# Changing a minibinder against a spore coat protein U/FanG domain

The binder covers a groove between β-strands of a spore coat protein U/FanG domain-containing protein from Betaproteobacteria. One strand of the 71-residue binder lies in the groove, pairing with the target's backbone on both sides, and two helices rest alongside.

Target sequence: MKKMILATLFASATFPAIAANVNVHVLGKVLPVCTFVSPSDVTMTIPDMTPGIVENKQTTADISFWCSKGTSYTVSMNDGLNGADGKKNIKLASGDVGDLIEYDLTVDKTSGVGEGGLKENKVMLTATVAGDAYQNAKAGDYADTVVLTVAP

Starting binder: NEEEEEAKDEGKQEMIVDITGSLSASILRFIIEQLRQMLAKTKSRKLKRVIRKTIRKLKRKLKKQERKEAQ

A model of the two together, with the target as the first chain:
């Protein structure tokens, strides 16, 4: 009975291997965002205004953007640099504060739903100077700057 | 309140729209100066970047227009 039961020690070394499993959760979020496709700026050039010719002057520009799919968006604009009483004005370069011509800037669509990064939304801007708005205007170059916003 | 204002700005995109009767060097200098004044008053970092990009673009147009008018 002095022979060690070495088989008993080796039997204890044969514990079954147990495969361990752990759950790994991969989480993510797609943010509601809008991005312009075109450059960060656009220039709209009003056709020449000739006092004595009473004719509306108009120019258009397309603004292309996309928003995350299913995201409601709005299109809005500020009053420009020369806004007064809800009206926009172009201002004579190097002119006095009152050297203004009234104009309208409109957008054809103020809201919609994003269609994702592969399908663009487009809105059209229209800048209009009424024919009677420039009949007494000083000669020279006029400009305004407006901030357009697309918000999700 | 500043954190709230930043959160409200996070999803927006802003664009500069310049309305002009001409593209002379004189009017481009005027528009650039107006944009510099707007930049100084603007608190939004995102809108500041848009204004700076616009100024750089218009400066390139101005150089081109100045060469054209010198001919």
């Amino acid at each position: 009975m002095k022979k060690m039961i070495l088989a008993t020690l080796f039997a204890s070394a044969t514990f079954p291997a147990i495969a361990a499993n752990v759950n790994v959760h991969v989480l993510g979020k797609v943010l509601p965002v809008c991005t312009f496709v075109s450059p960060s700026d656009v220039t709209m050039t009003i056709p020449d205004m000739t006092p004595g010719i009473v004719e509306n002057k108009q120019t258009t520009a397309d603004i292309s953007f996309w928003c995350s799919k299913g995201t409601s968006y709005t299109v809005s604009m500020n009053d420009g640099l020369n806004g007064a009483d809800g009206k926009k004005n172009i201002k004579l370069a190097s002119g006095d504060v009152g050297d203004l011509i009234e104009y309208d800037l409109t957008v054809d669509k103020t809201s919609g739903v994003g269609e994702g990064g592969l399908k663009e939304n487009k809105v059209m801007l229209t800048a209009t100077v009424a024919g009677d708005a420039y009949q007494n205007a000083k000669a020279g170059d006029y400009a305004d700057t407006v901030v357009l916003t697309v918000a999700p | 309140n500043e954190e709230e204002e930043e959160a409200k700005d996070e999803g927006k995109q802003e664009m500069i729209v310049d309305i002009t009767g001409s593209l002379s060097a004189s009017i481009l200098r005027f528009i650039i100066e107006q944009l510099r004044q707007m930049l100084a008053k603007t608190k939004s970092r995102k809108l500041k970047r848009v204004i700076r990009k616009t100024i750089r673009k218009l400066k390139r147009k101005l150089k081109k227009q100045e060469r054209k008018e010198a001919q």

All structures and binding outcomes here are computational estimates, and none has been measured. Each mutant is built on the incumbent, the best design so far, and compared with it.

## K12Y/M15A/S24N

Modelling suggests that with K12Y/M15A/S24N the binder loses affinity. Binder positions 12 and 24 keep their partners, but A15 no longer reaches target D41 and I63 as methionine does. Underfilling the groove is the likeliest cause, though M15A is not tested alone.

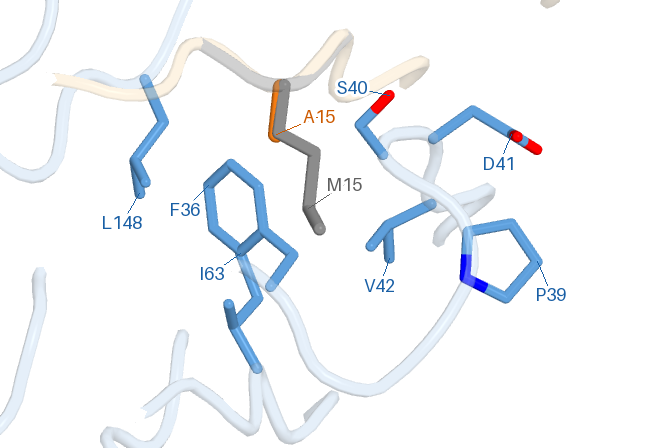
M15A near target F36, D41 and I63, with the old side chain gray, the new one orange and target residues blue. Here and below, any dashes link polar atoms that lie close in one sampled model; some don't hold up in repeat predictions, and the text doesn't count them.

## V17M/F30E

With V17M/F30E applied, predicted binding is greatly reduced. Binder M17 keeps valine's contacts and extends to target I63 and L148. Binder E30 forms a salt bridge with target K91 but gives up the ring's packing on A143. Either crowding in the groove or loss of the ring could be responsible.

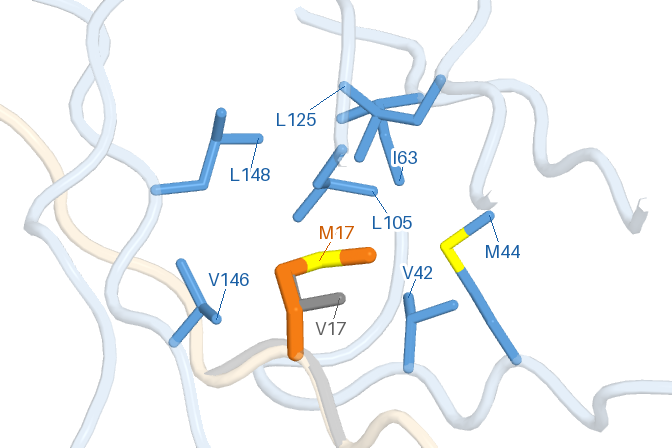
V17M among target V42, M44, I63, L125, V146 and L148.

## F30Y/L35W

F30Y/L35W is predicted to yield a far looser binder. In the incumbent, F30 lies against target A93 and A143, while L35 only grazes target T145. The mutant cannot be placed reliably on the target, so its contacts offer no explanation.

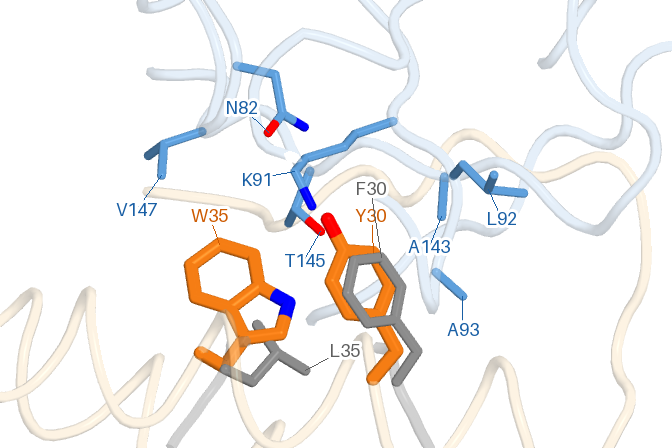
F30Y/L35W with target K91, A93, A143 and T145.

## F30L

The F30L mutant shows sharply reduced binding in the model. Leucine still touches target A93 and A143 and adds Y142, but the hydrogen bonds of binder T20, S22 and S24 to target Y142 and D141 are lost or rearranged. This single change suggests that the flat ring seats the helix and adjoining loop in a way that leucine cannot.

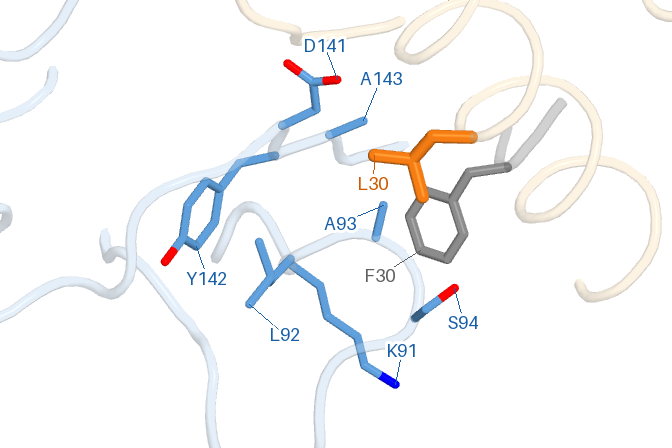
F30L beside target A93, Y142 and A143.

## E14Y

With E14Y, the computed affinity rises. Both side chains lie over target V147 and T149, and binder M15 now also packs against target L148. An aromatic ring probably covers these β-branched residues better than a carboxylate does. The mutant becomes the incumbent.

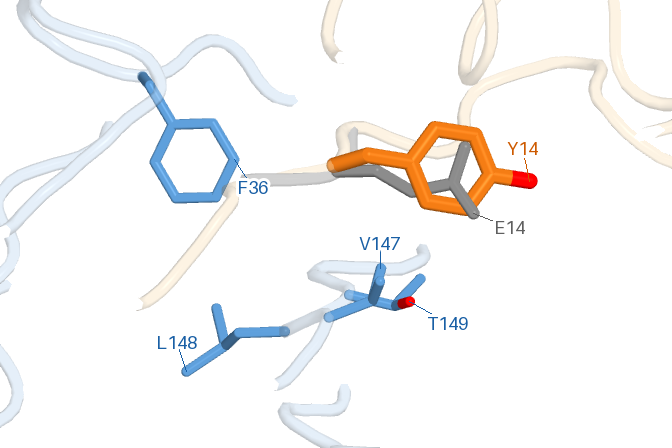
E14Y beside target V147 and T149.

## Q13E/I27A

Modelling suggests that the binder gains affinity with Q13E/I27A. Binder E13 loses glutamine's hydrogen bond to the backbone of target C34 but keeps its packing. Binder A27 withdraws from target Y142 and A143, while binder F30 gains target L92. The smaller neighbor may let the ring settle, although the two effects cannot be separated. Both changes are carried forward.

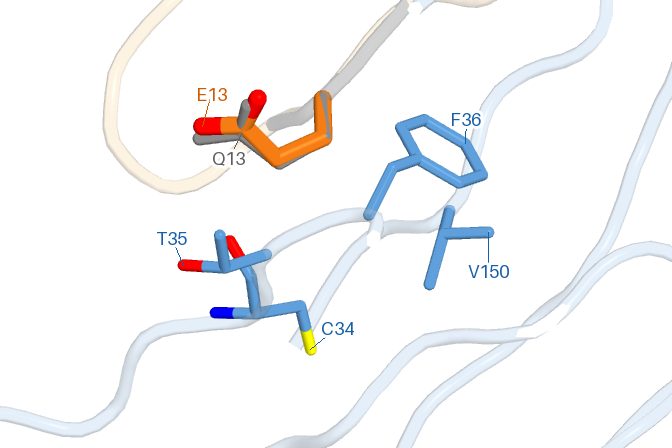
Q13E beside target C34, T35, F36 and V150.

## I16Y/T20L/S26Y

With I16Y/T20L/S26Y applied, binding is expected to be much weaker. Binder Y16 reaches target T145 and V147 but loses its backbone bond to target S40. Binder L20 cannot replace threonine's hydrogen bond to the backbone of target Y142, and binder Y26 bonds to target S94 instead of D141. Binder V17 also loses packing, so the strand seems less well seated.

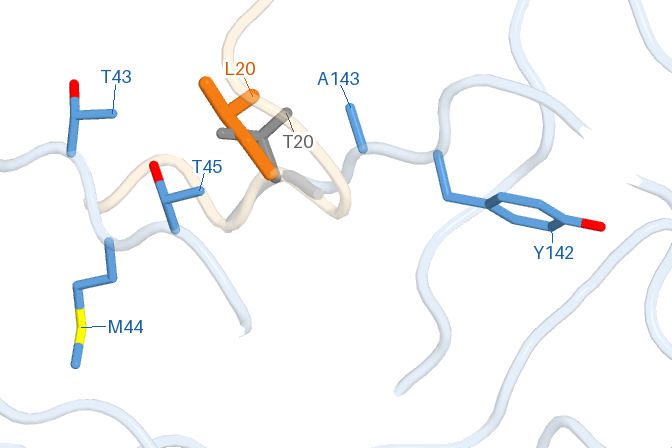
T20L near target T43, M44 and Y142.

## K12P

K12P yields a binder predicted to be about equivalent to the incumbent, which stays. Lysine packs against target T149, whereas proline only brushes the stretch from T149 to P152. This loop position appears to contribute little.

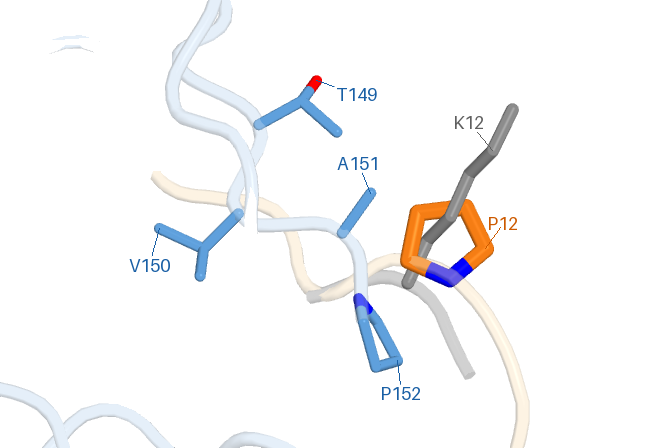
K12P near target T149, V150, A151 and P152.

## S22R

The S22R mutant shows essentially unchanged binding in the model and is not kept. Serine's hydrogen bond to target D141 gives way to a salt bridge with target D48, apparently an even trade between polar contacts.

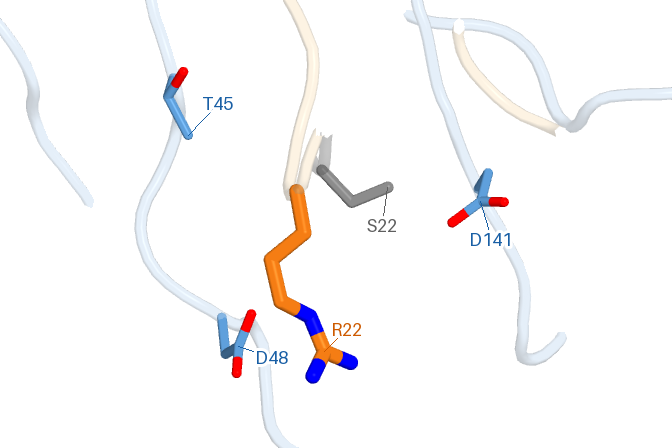
S22R with target D48 and D141.

## Y14L/I16L/M38W

With Y14L/I16L/M38W, predicted affinity falls. Binder L14 keeps tyrosine's partners, L16 loses the backbone bond to target S40, and W38 adds target L81. Binder M15 and V17 lose contact with target L148 and V146, respectively. The added surface packing seemingly fails to offset a looser fit in the groove.

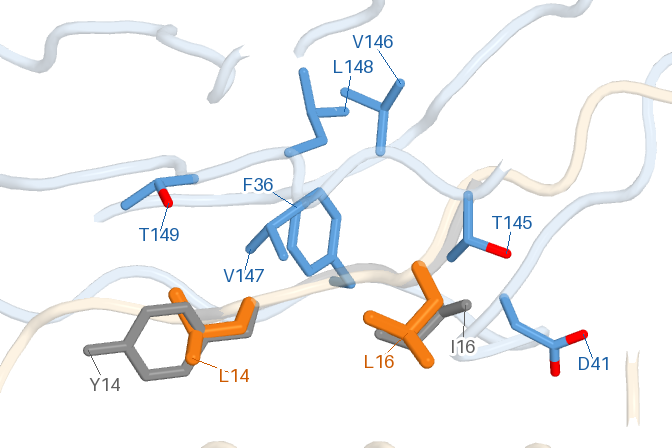
Y14L and I16L near target T145, V147 and T149.

## Y14R/L23V/F30L

Modelling suggests a large loss of affinity with Y14R/L23V/F30L. Binder R14 still lies over target V147 and T149, and V23 settles against target T45. At binder position 30, leucine gives up the ring's contacts with target K91 and L92. F30L is costly alone, so it probably explains much of this result.

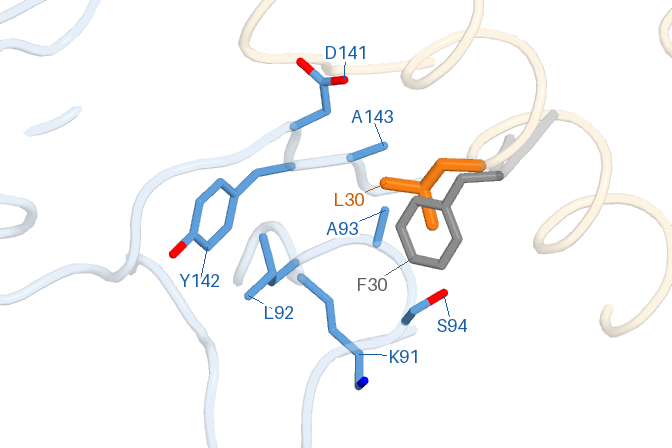
F30L with target K91, L92, A93 and A143.

## E13R/D18E

With E13R/D18E applied, predicted binding is maintained, and the incumbent stays. Binder R13 bonds to the backbone of target C34 but leaves T35. Binder E18 hydrogen-bonds to target T43 in place of T145 and approaches the like-charged D41. Both positions keep their backbone pairing, which may matter more than these side-chain exchanges.

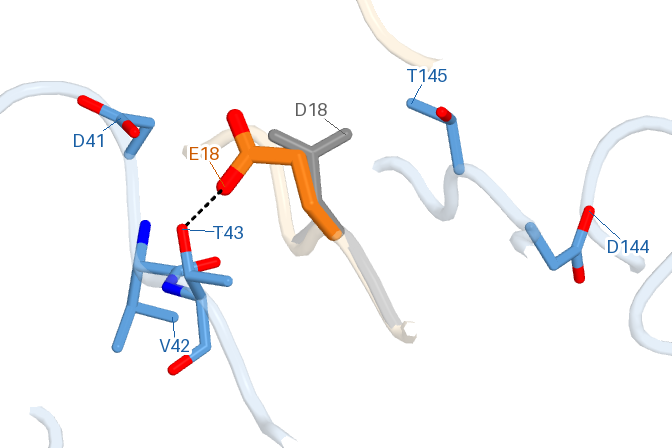
D18E near target D41, T43 and T145.

## D18E/L23V/K57E

D18E/L23V/K57E is predicted to bind about as tightly as the incumbent and is set aside. Binder E18 again bonds to target T43, and V23 packs on target T45. Binder E57 replaces a salt bridge to target D41 with a like-charge approach and a hydrogen bond to target S40. The bridge looks dispensable, unless the other changes mask its loss.

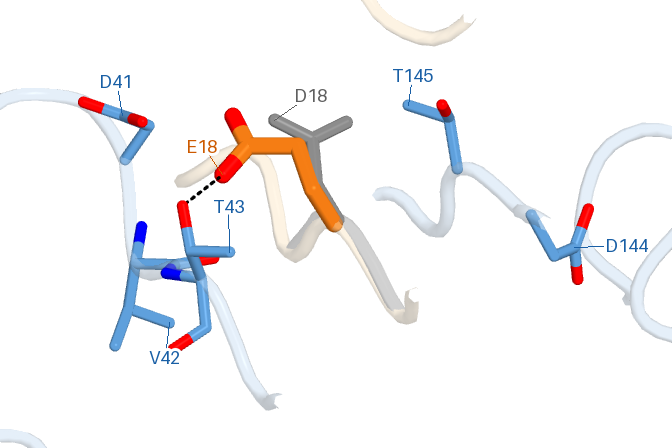
D18E with target D41, V42, T43 and T145.

## Y14N/T54Y

The Y14N/T54Y mutant shows reduced binding in the model. Binder N14 hydrogen-bonds to target T149 instead of packing on it, Y54 adds a bond to target T43, and binder L47 leaves target V147. The new polar contacts apparently do not make up for poorer coverage of this strand.

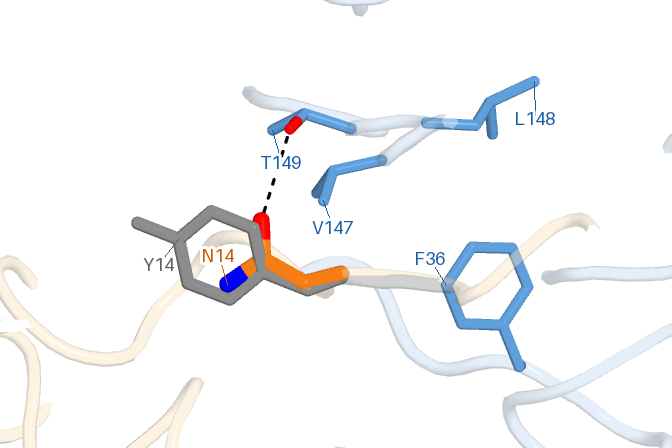
Y14N beside target V147 and T149.

## I16L/T54L

With I16L/T54L, computed affinity stays about where it was, and neither change is kept. This time binder L16 retains its backbone bonds to target S40 and V42 while touching T145. Binder L54 packs against target D41, as threonine does. Leucine at 16 therefore seems tolerable when the strand pairing survives.

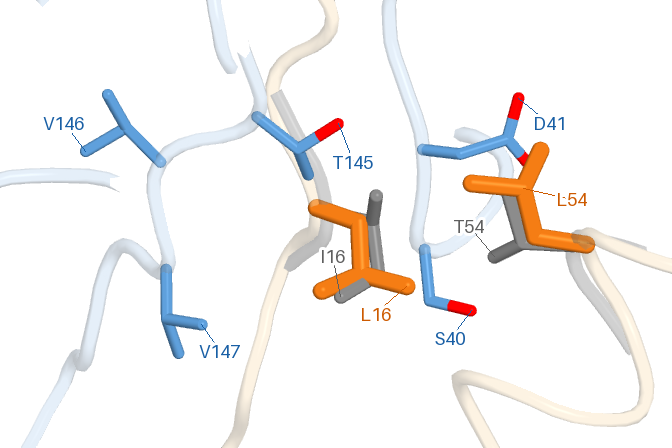
I16L/T54L near target S40, D41 and T145.

## D18I/M38L/L58F

Modelling suggests that D18I/M38L/L58F gains affinity. Binder I18 loses aspartate's hydrogen bond to target T145 but keeps its backbone pairing and its packing on T43. Isoleucine suits a β-strand and removes a negative charge from the vicinity of target D41. Binder L38 adds target L81 to its V147 contact, while F58 only skims target D41 and T43, where leucine has no steady contact. No change can be credited alone, and all three enter the incumbent.

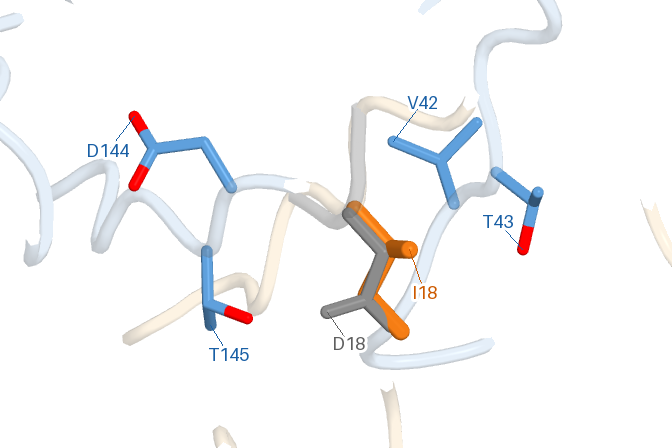
D18I near target V42, T43 and T145.

## I16F

With I16F applied, binding is expected to weaken. The backbone bonds survive, but the side chain packs on target V147 instead of D41. Binder L47 loses that same V147, and binder V17 and I19 lose target V146, although V17 gains target L105 and L148. The ring may displace its neighbors from a better fit.

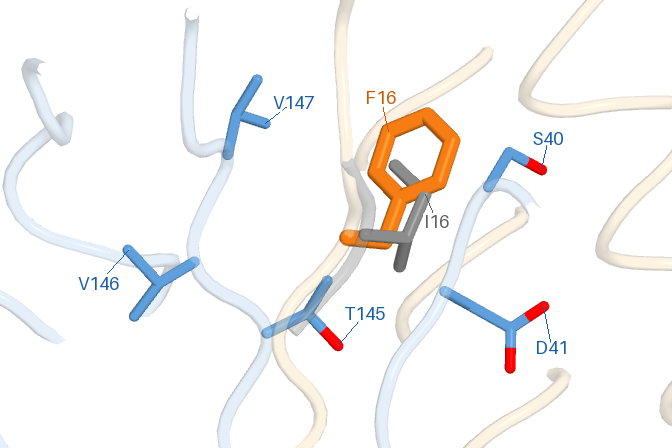
I16F with target S40, D41, V146 and V147.

## A27H/L38Y

A27H/L38Y is predicted to yield a looser binder. Binder H27 hydrogen-bonds to target D141, and Y38 bonds to target N78 and the backbone of T145. Meanwhile, binder G21, S22 and S24 lose their bonds to target Y142 and D141. The larger side chains plausibly push this loop out of place.

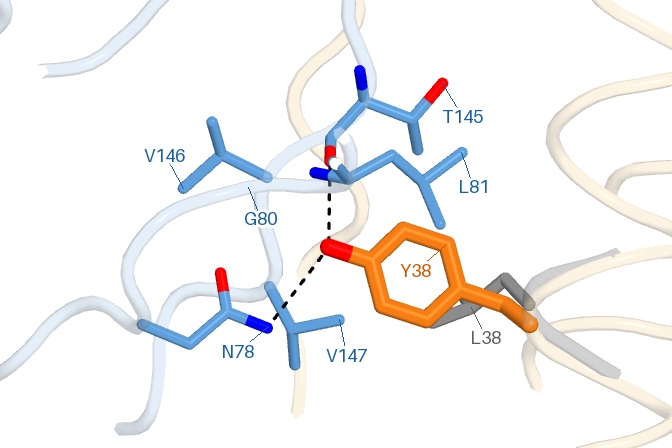
L38Y near target N78, L81, T145 and V147.

## The resulting design

The best design carries Q13E/E14Y/D18I/I27A/M38L/L58F. It is predicted to bind far better than the starting binder, and its interface is modelled with confidence.

Final binder: NEEEEEAKDEGKEYMIVIITGSLSASALRFIIEQLRQLLAKTKSRKLKRVIRKTIRKFKRKLKKQERKEAQ

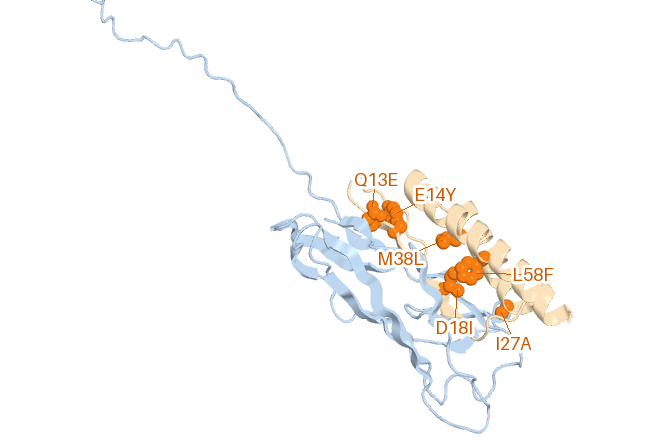
The final complex, with the target pale blue, the binder pale orange and side chains that differ from the start as orange spheres.

## What this target wants

The predictions favor a binder strand, residues 13 to 21, that pairs with the backbone of target S40 to I46 on one side and Y142 to V150 on the other. Binder M15, V17 and I19 fill the groove with hydrophobic side chains. On the strand's other face, the models favor tyrosine at 14 and a medium aliphatic residue at 16, with isoleucine at 18 supported only in combination.

On the first helix, the predictions favor phenylalanine at 30, against target K91, L92, A93 and A143. Every mutant replacing it fares far worse. Alanine at 27 and leucine at 38 accompany predicted gains, and T20 and the following loop supply hydrogen bonds to target Y142 and D141. Binder positions 12, 22 and 57 appear more forgiving.

The models argue against an aromatic ring at 16 and, less directly, against shrinking M15 or placing bulky residues at 27 and 38. An added hydrogen bond or salt bridge is unlikely to help if it costs packing in the groove or unseats the loop.